# A nanobody against a DUF3299 protein, substitution by substitution

Our target was a DUF3299 domain-containing protein from Bacteroidota, possibly just one domain of the full protein.

Here is its sequence: MRRLLFILFLSIAIPGSAQTKITWTTLQDVRFTEKYSEEEEANFFFPHFGSKVQALEGKEVYLKGYILALDPIDNYYLLSKSPMASCFFCGMGGPETVVELKLVPGSAVFEMDEVATIKGRLKLNDHDIYQCNYILEEAVPYKP

And here is the nanobody we began with: EVQLVESGGGLVQAGGSLRLSCVASGIDIKRLMLAWYRQPPGNERDWVATIVGGATNYADSVKGRFTVSRDNAKNTLYLQMNSLEPEDTATYYCWDWQLRIWGQGTLVTVSS

Structure prediction before any mutation:
């Protein structure tokens, strides 16, 4: 924990909501087990989120990483610990190394592998296999 | 219920070309994060190519010779393989990283 400068009243609806910096090390606070889905006839990774990331759920955070532009036309982007060539989808790292971005419409257009800091509300997903385990909702580019 | 089925393998002379297909069923392919892998006889599976959104990435051994593409209307992932070499002989699999499923594989044999 770096400098404890602040933030106790994030629930206050006053402008200047506190944003917590998180890192890819922060997101390592998760363990995975494989579960078989009879519906999908496949195994999938089920996340067991640790207490540190659970305490962050619902809070406004920011994270720096590499943009993966999955479908820019439909505003579908991920934030990755690593560039595309060495990311999760090239068989490197685990599911905790990517974050799904629910970008505010019109807030940005990104290119693949662009380095960006993204601010959003952290959501932990342990039930929808079609989304990442970590999601930033109402996500926007951010300059800390 | 989700299945990946590869096809298009066969015997080809060195320098030749093949196009492999991987048809997804039970889900829209644009919801999947697909890659091609290959397993040479008696060896481990090796990553070949990935398509994520409109971006592609390739293993160094195939870069410039292979092209991965996707046709969402046909729910199909393709691998165009050109300038084939005997070292490209392998069973080729498509893989979905999201559901962690493999297809059945399609055999490519490149003769000298």
């Amino acid at each position: 924990m770096r400098r404890l400068l602040f933030i106790l009243f994030l629930s206050i609806a006053i402008p200047g909501s506190a944003q917590t910096k998180i890192t890819w090390t922060t997101l390592q606070d998760v363990r995975f087990t494989e579960k078989y889905s009879e519906e999908e006839e496949a195994n999938f990774f089920f996340p067991h989120f640790g207490s540190k990331v659970q305490a962050l759920e619902g809070k406004e955070v920011y994270l720096k990483g590499y943009i993966l532009a999955l479908d820019p036309i439909d505003n579908y982007y991920l934030l990755s610990k690593s560039p595309m060539a060495s990311c999760f989808f090239c068989g490197m790292g685990g599911p905790e190394t990517v974050v799904e971005l629910k970008l505010v419409p019109g807030s940005a257009v990104f290119e693949m592998d662009e380095v960006a800091t993204i601010k959003g509300r952290l959501k932990l997903n342990d039930h929808d296999i079609y989304q990442c385990n970590y999601i930033l909702e109402e996500a926007v580019p951010y300059k800390p | 219920e989700v299945q990946l089925v590869e096809s298009g393998g066969g015997l080809v002379q060195a320098g030749g070309s093949l196009r492999l297909s991987c048809v997804a069923s039970g889900i829209d392919i644009k919801r999947l994060m697909l890659a091609w892998y290959r397993q040479p006889p008696g060896n481990e599976r090796d990553w070949v190519a990935t398509i994520v959104g409109g971006a592609t990435n390739y293993a160094d051994s195939v870069k410039g010779r292979f092209t991965v593409s996707r046709d969402n209307a046909k729910n199909t992932l393709y691998l165009q393989m050109n300038s084939l070499e005997p070292e490209d002989t392998a069973t080729y699999y498509c893989w979905d990283w999201q559901l962690r499923i493999w297809g059945q594989g399609t055999l490519v044999t490149v003769s000298s």

The site centred on target residues M84 to V98, a stretch of loop and helix leading into a strand, with F88 and F89 near its middle. Around it lay the target's L70, D71, D74, Y76 and M112, a loop carrying I129 and Y130, and a patch near F44.

We will number both chains sequentially, without an antibody scheme, and compare each mutant with the incumbent, the best design up to that point. Every structure and outcome here was predicted by computation, and none was checked in the laboratory.

## The loops facing M84, F89 and Y130

The first mutant, R31W with N57W, scored below the starting design. Binder R31, in CDR1, had rested against target Y130, while N57, in CDR2, had touched target M84 and hydrogen-bonded to the backbone of A85. The mutant could not be placed reliably, so we can only suspect that one or both tryptophans were too bulky.

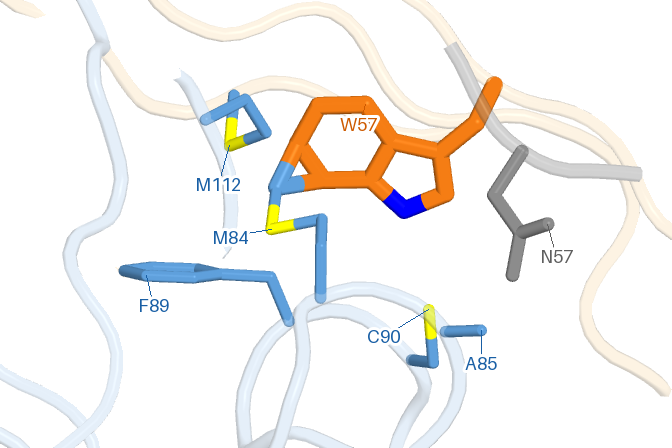
N57W is shown near target M84, A85, F89, C90 and M112, with the old side chain gray, the new one orange and target residues blue. Each close-up shows one of several predicted models, with close polar atoms joined by dashes; only those that persist from model to model count as bonds in the text.

Next came T50R and V52S in CDR2, and this mutant was predicted to bind far worse. Binder T50 and V52 had together covered target L70, M84, F89 and C90. No dependable pose emerged, but a long charged side chain and a small polar one were plausibly poor partners for so hydrophobic a patch.

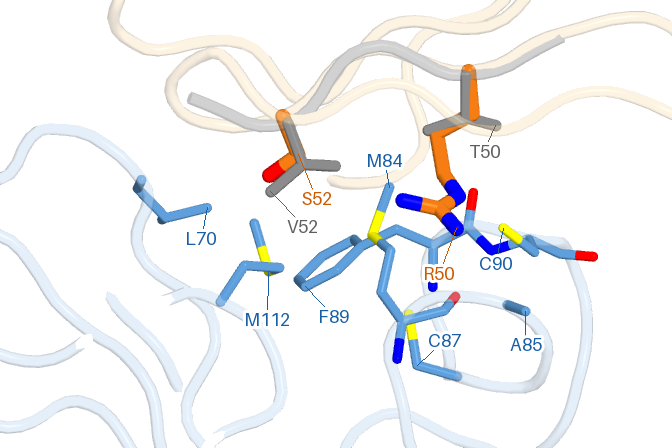
T50R and V52S are laid onto the earlier pose, beside target L70, M84, F89 and C90.

A55I, also in CDR2, was inferior by the score. The alanine had sat against target M112. Perhaps a branched side chain fitted less comfortably, although the modelled complex was too uncertain to tell.

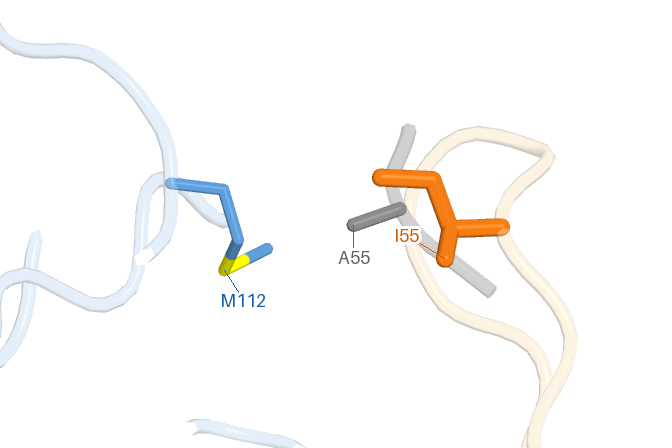
A55I is shown beside target M112.

In CDR3, L99E with R100K scored far below the incumbent, still our starting design. Binder L99 had leaned on target I129, and R100 on target F45. Putting a carboxylate against isoleucine seemed a likely cost, but we had no trustworthy pose and could not separate the two substitutions.

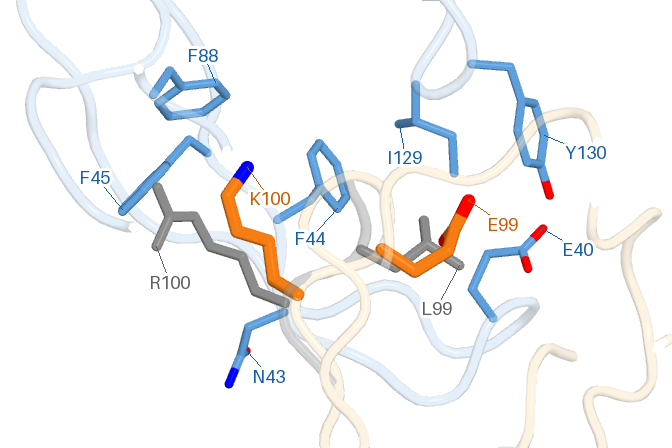
L99E and R100K are laid onto the earlier pose, with target F44, F45, I129 and Y130.

## Polar contacts at Y76 and A85

M33I in CDR1, paired with Q98K in CDR3, was superior by the score and became the incumbent. Binder I33 kept the methionine's contacts with target L70 and F89. Where Q98 had simply lain against target Y130, K98 hydrogen-bonded to that residue's backbone and to target Y76, and formed a salt bridge with target E100. Those bonds offered a reasonable explanation, though the gain belonged to the pair.

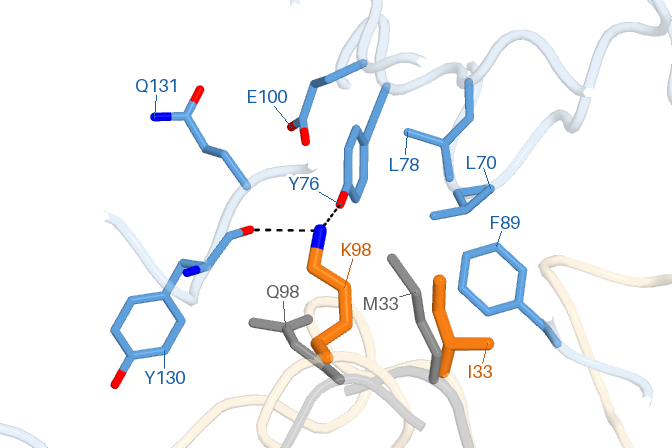
Q98K and M33I are shown with target L70, Y76, F89, E100 and Y130.

N57K alone scored above that design and was carried forward. The lysine preserved the hydrogen bond to the backbone of target A85 and lay along S86 and C87, giving up M84 and C90. Its long, flexible chain may have followed this stretch better. Elsewhere, binder W47 reached target C87, T50 lost its hold on target F89, and R31 gained a salt bridge to target E100 while nearing the like-charged K102.

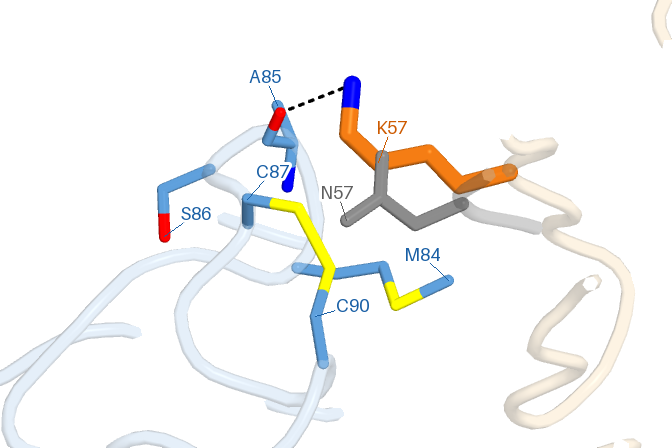
N57K is shown with target M84, A85, S86, C87 and C90.

## CDR3 and the start of CDR1

With W97F and K98Q, predicted binding was far worse. Binder W97 had spanned target F89, G93, G94 and V98 and hydrogen-bonded to the G93 backbone, while binder K98 had bonded to target Y76. Phenylalanine lacks tryptophan's reach and ring NH, and glutamine lacks lysine's charge. Either loss could have mattered, and the model settled on no clear arrangement.

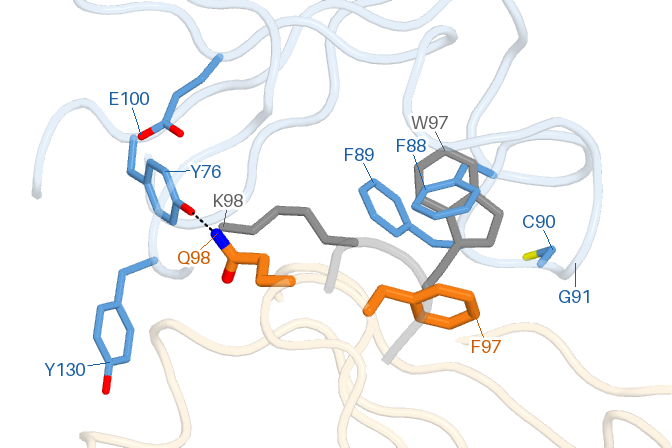
W97F and K98Q are shown with target Y76, F88, F89, E100 and Y130.

I27W with W97N was far inferior by the score. In CDR1, the new tryptophan still met target Y130. Binder N97 touched target F89 and bonded to its backbone, but no longer covered G93, G94 or V98, so the broad footprint of the original ring was gone.

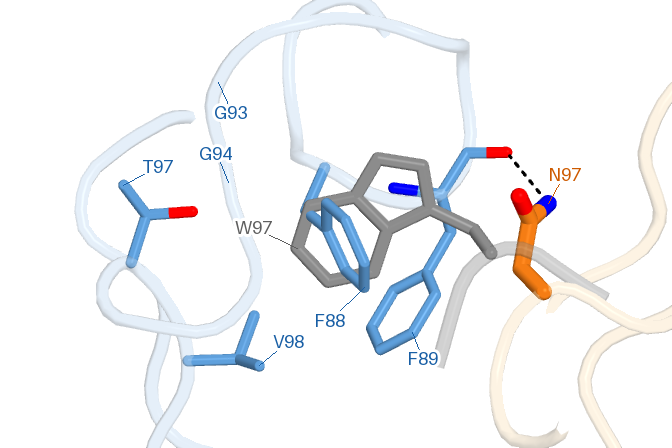
W97N, from the double mutant, is shown with target F88, F89, G93, G94 and V98.

W97N by itself also scored below the incumbent, though less severely. The asparagine only grazed target F89 and G93, and binder R100 lost contact with target G94. This isolated the value of W97, whose flat ring probably suited the backbone exposed at the two glycines. It also suggested that I27W had added to the previous loss.

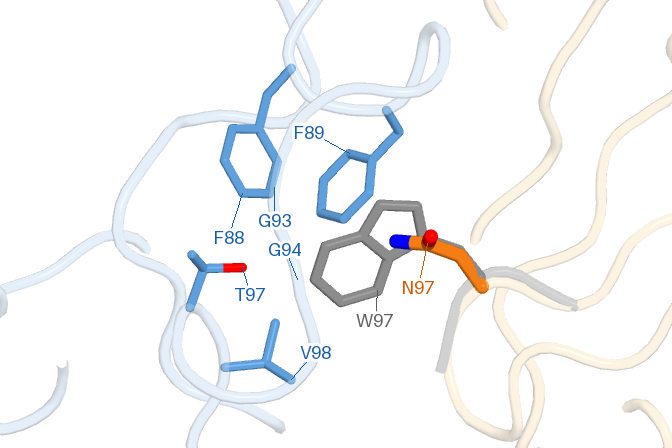
W97N alone is shown with target F88, F89, G93, G94 and V98.

The mutant carrying I27V and K98N was predicted to bind far worse, and its pose shifted. Binder V27 made no lasting contact, leaving target Y130 behind. N98 kept the hydrogen bond to target Y76 but lost C132, and binder R31 lost its salt bridge. Both side chains had been shortened, so reach may have been the problem, along with the missing charge.

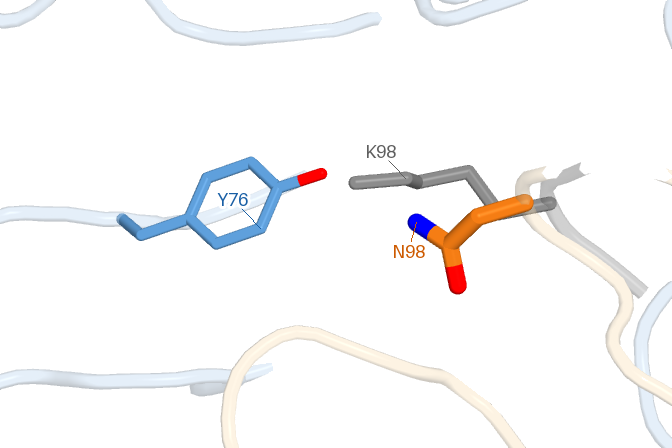
K98N is shown beside target Y76, with the old binder laid onto the new pose.

## CDR2 and CDR1 around L70, D71 and M84

V52A with G54D scored above the incumbent and replaced it. Binder A52 kept target M84 but gave up L70 and M112, and position 54 made no persistent contact before or after, so local contacts did not explain the gain. The loops may have settled differently: binder R31 moved its salt bridge from target E100 to D71, away from K102, while binder I33 and L99 picked up target L70 and I129, respectively.

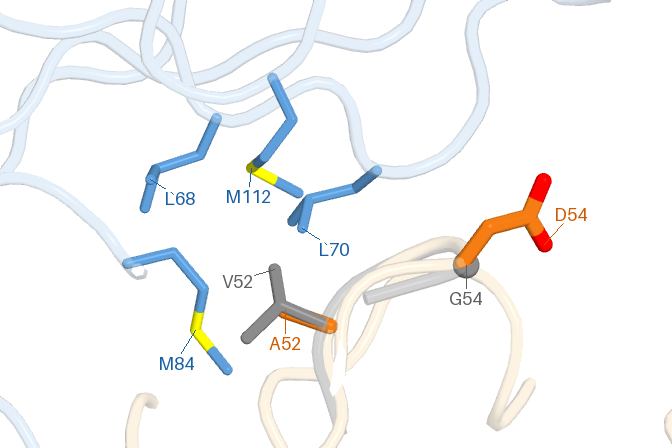
V52A and G54D are shown with target L68, L70, M84 and M112.

On this new background, A55I was again inferior by the score. This time we could see the isoleucine touching target M84 as well as M112, while binder T50 lost M84. The larger side chain may have gained its contact at a neighbour's expense.

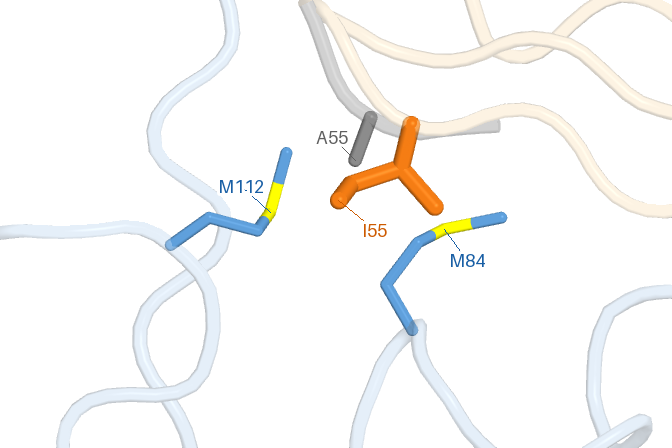
A55I is shown with target M84 and M112.

R31Y, together with I101F in CDR3, scored far below the incumbent. Binder Y31 stayed against target Y76 but exchanged the salt bridge to D71 for a hydrogen bond to D74. Binder F101 met target A42, where isoleucine had met F44. Losing a positive charge beside two aspartates could have hurt, as could losing the aromatic partner.

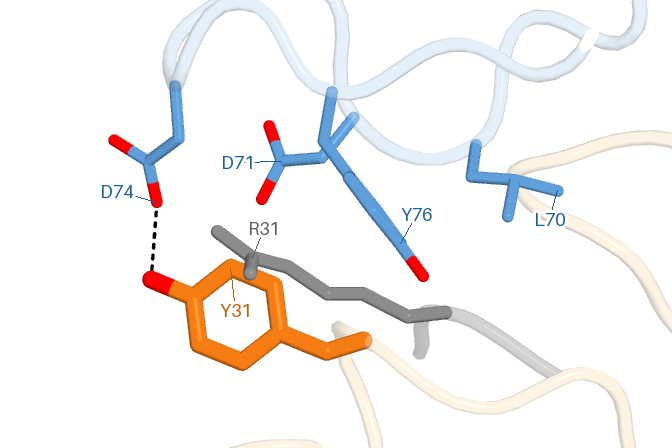
R31Y is shown with target L70, D71, D74 and Y76.

I33M and K57N restored two starting residues, and the mutant was predicted to bind worse. Methionine actually touched more of the target, adding L68 and F88. Asparagine, however, traded the lysine's contacts along target A85 to C87 for a hydrogen bond to the M84 backbone. Since N57K had helped by itself, reversing it probably contributed.

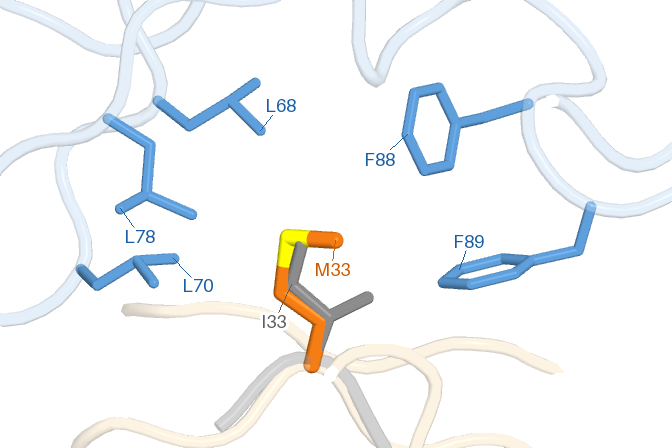
I33M is shown with target L68, L70, L78, F88 and F89.

G53D with T56L, both in CDR2, was far inferior by the score. Binder G53 had only brushed target A69, L70 and M112, and T56 had skimmed target M84. With no reliable pose, the cause remained open, though the loop may have needed glycine's small size or flexibility.

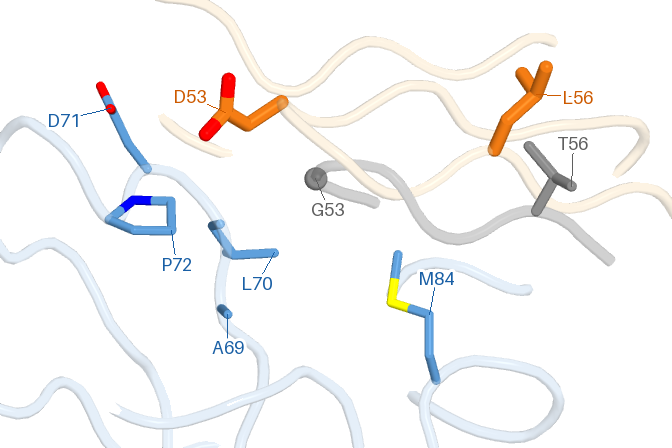
G53D and T56L are shown with target A69, L70, D71, P72 and M84.

## The whole interface

The overall best design carried M33I, V52A, G54D, N57K and Q98K. It scored far above the start, and its interface was predicted with confidence.

Here is its sequence: EVQLVESGGGLVQAGGSLRLSCVASGIDIKRLILAWYRQPPGNERDWVATIAGDATKYADSVKGRFTVSRDNAKNTLYLQMNSLEPEDTATYYCWDWKLRIWGQGTLVTVSS

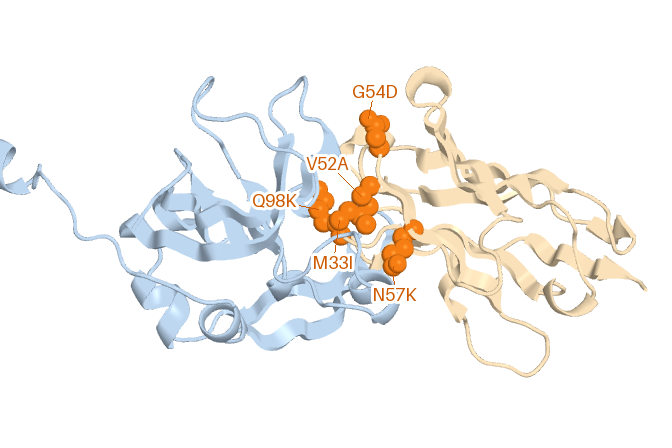
The final complex is shown with the target pale blue, the binder pale orange and the side chains that differ from the start as orange spheres.

So what did this target want? The predictions favored tryptophan at binder position 97, spread over target F89, G93, G94 and V98, and lysine at binder 57, running along target A85 to C87. They also preferred alanine to isoleucine at binder 55, beside target M112. Single substitutions supported all three.

The other preferences came from paired substitutions and were less certain. The predictions favored positive charge on the binder at 31, facing target D71, and at 98, reaching the backbone of target Y130. They favored aliphatic side chains at binder 27, 33, 99 and 101, against target Y130, L70 with F89, I129 and F44, respectively. In CDR2 they favored a compact T50, A52 and G53, with aspartate accepted at 54.

The changes to avoid, by these predictions, were shrinking binder W97, crowding position 55, and probably removing the charge at 31 or 98 or adding one at 50, 53 or 99, where the binder faced hydrophobic surface.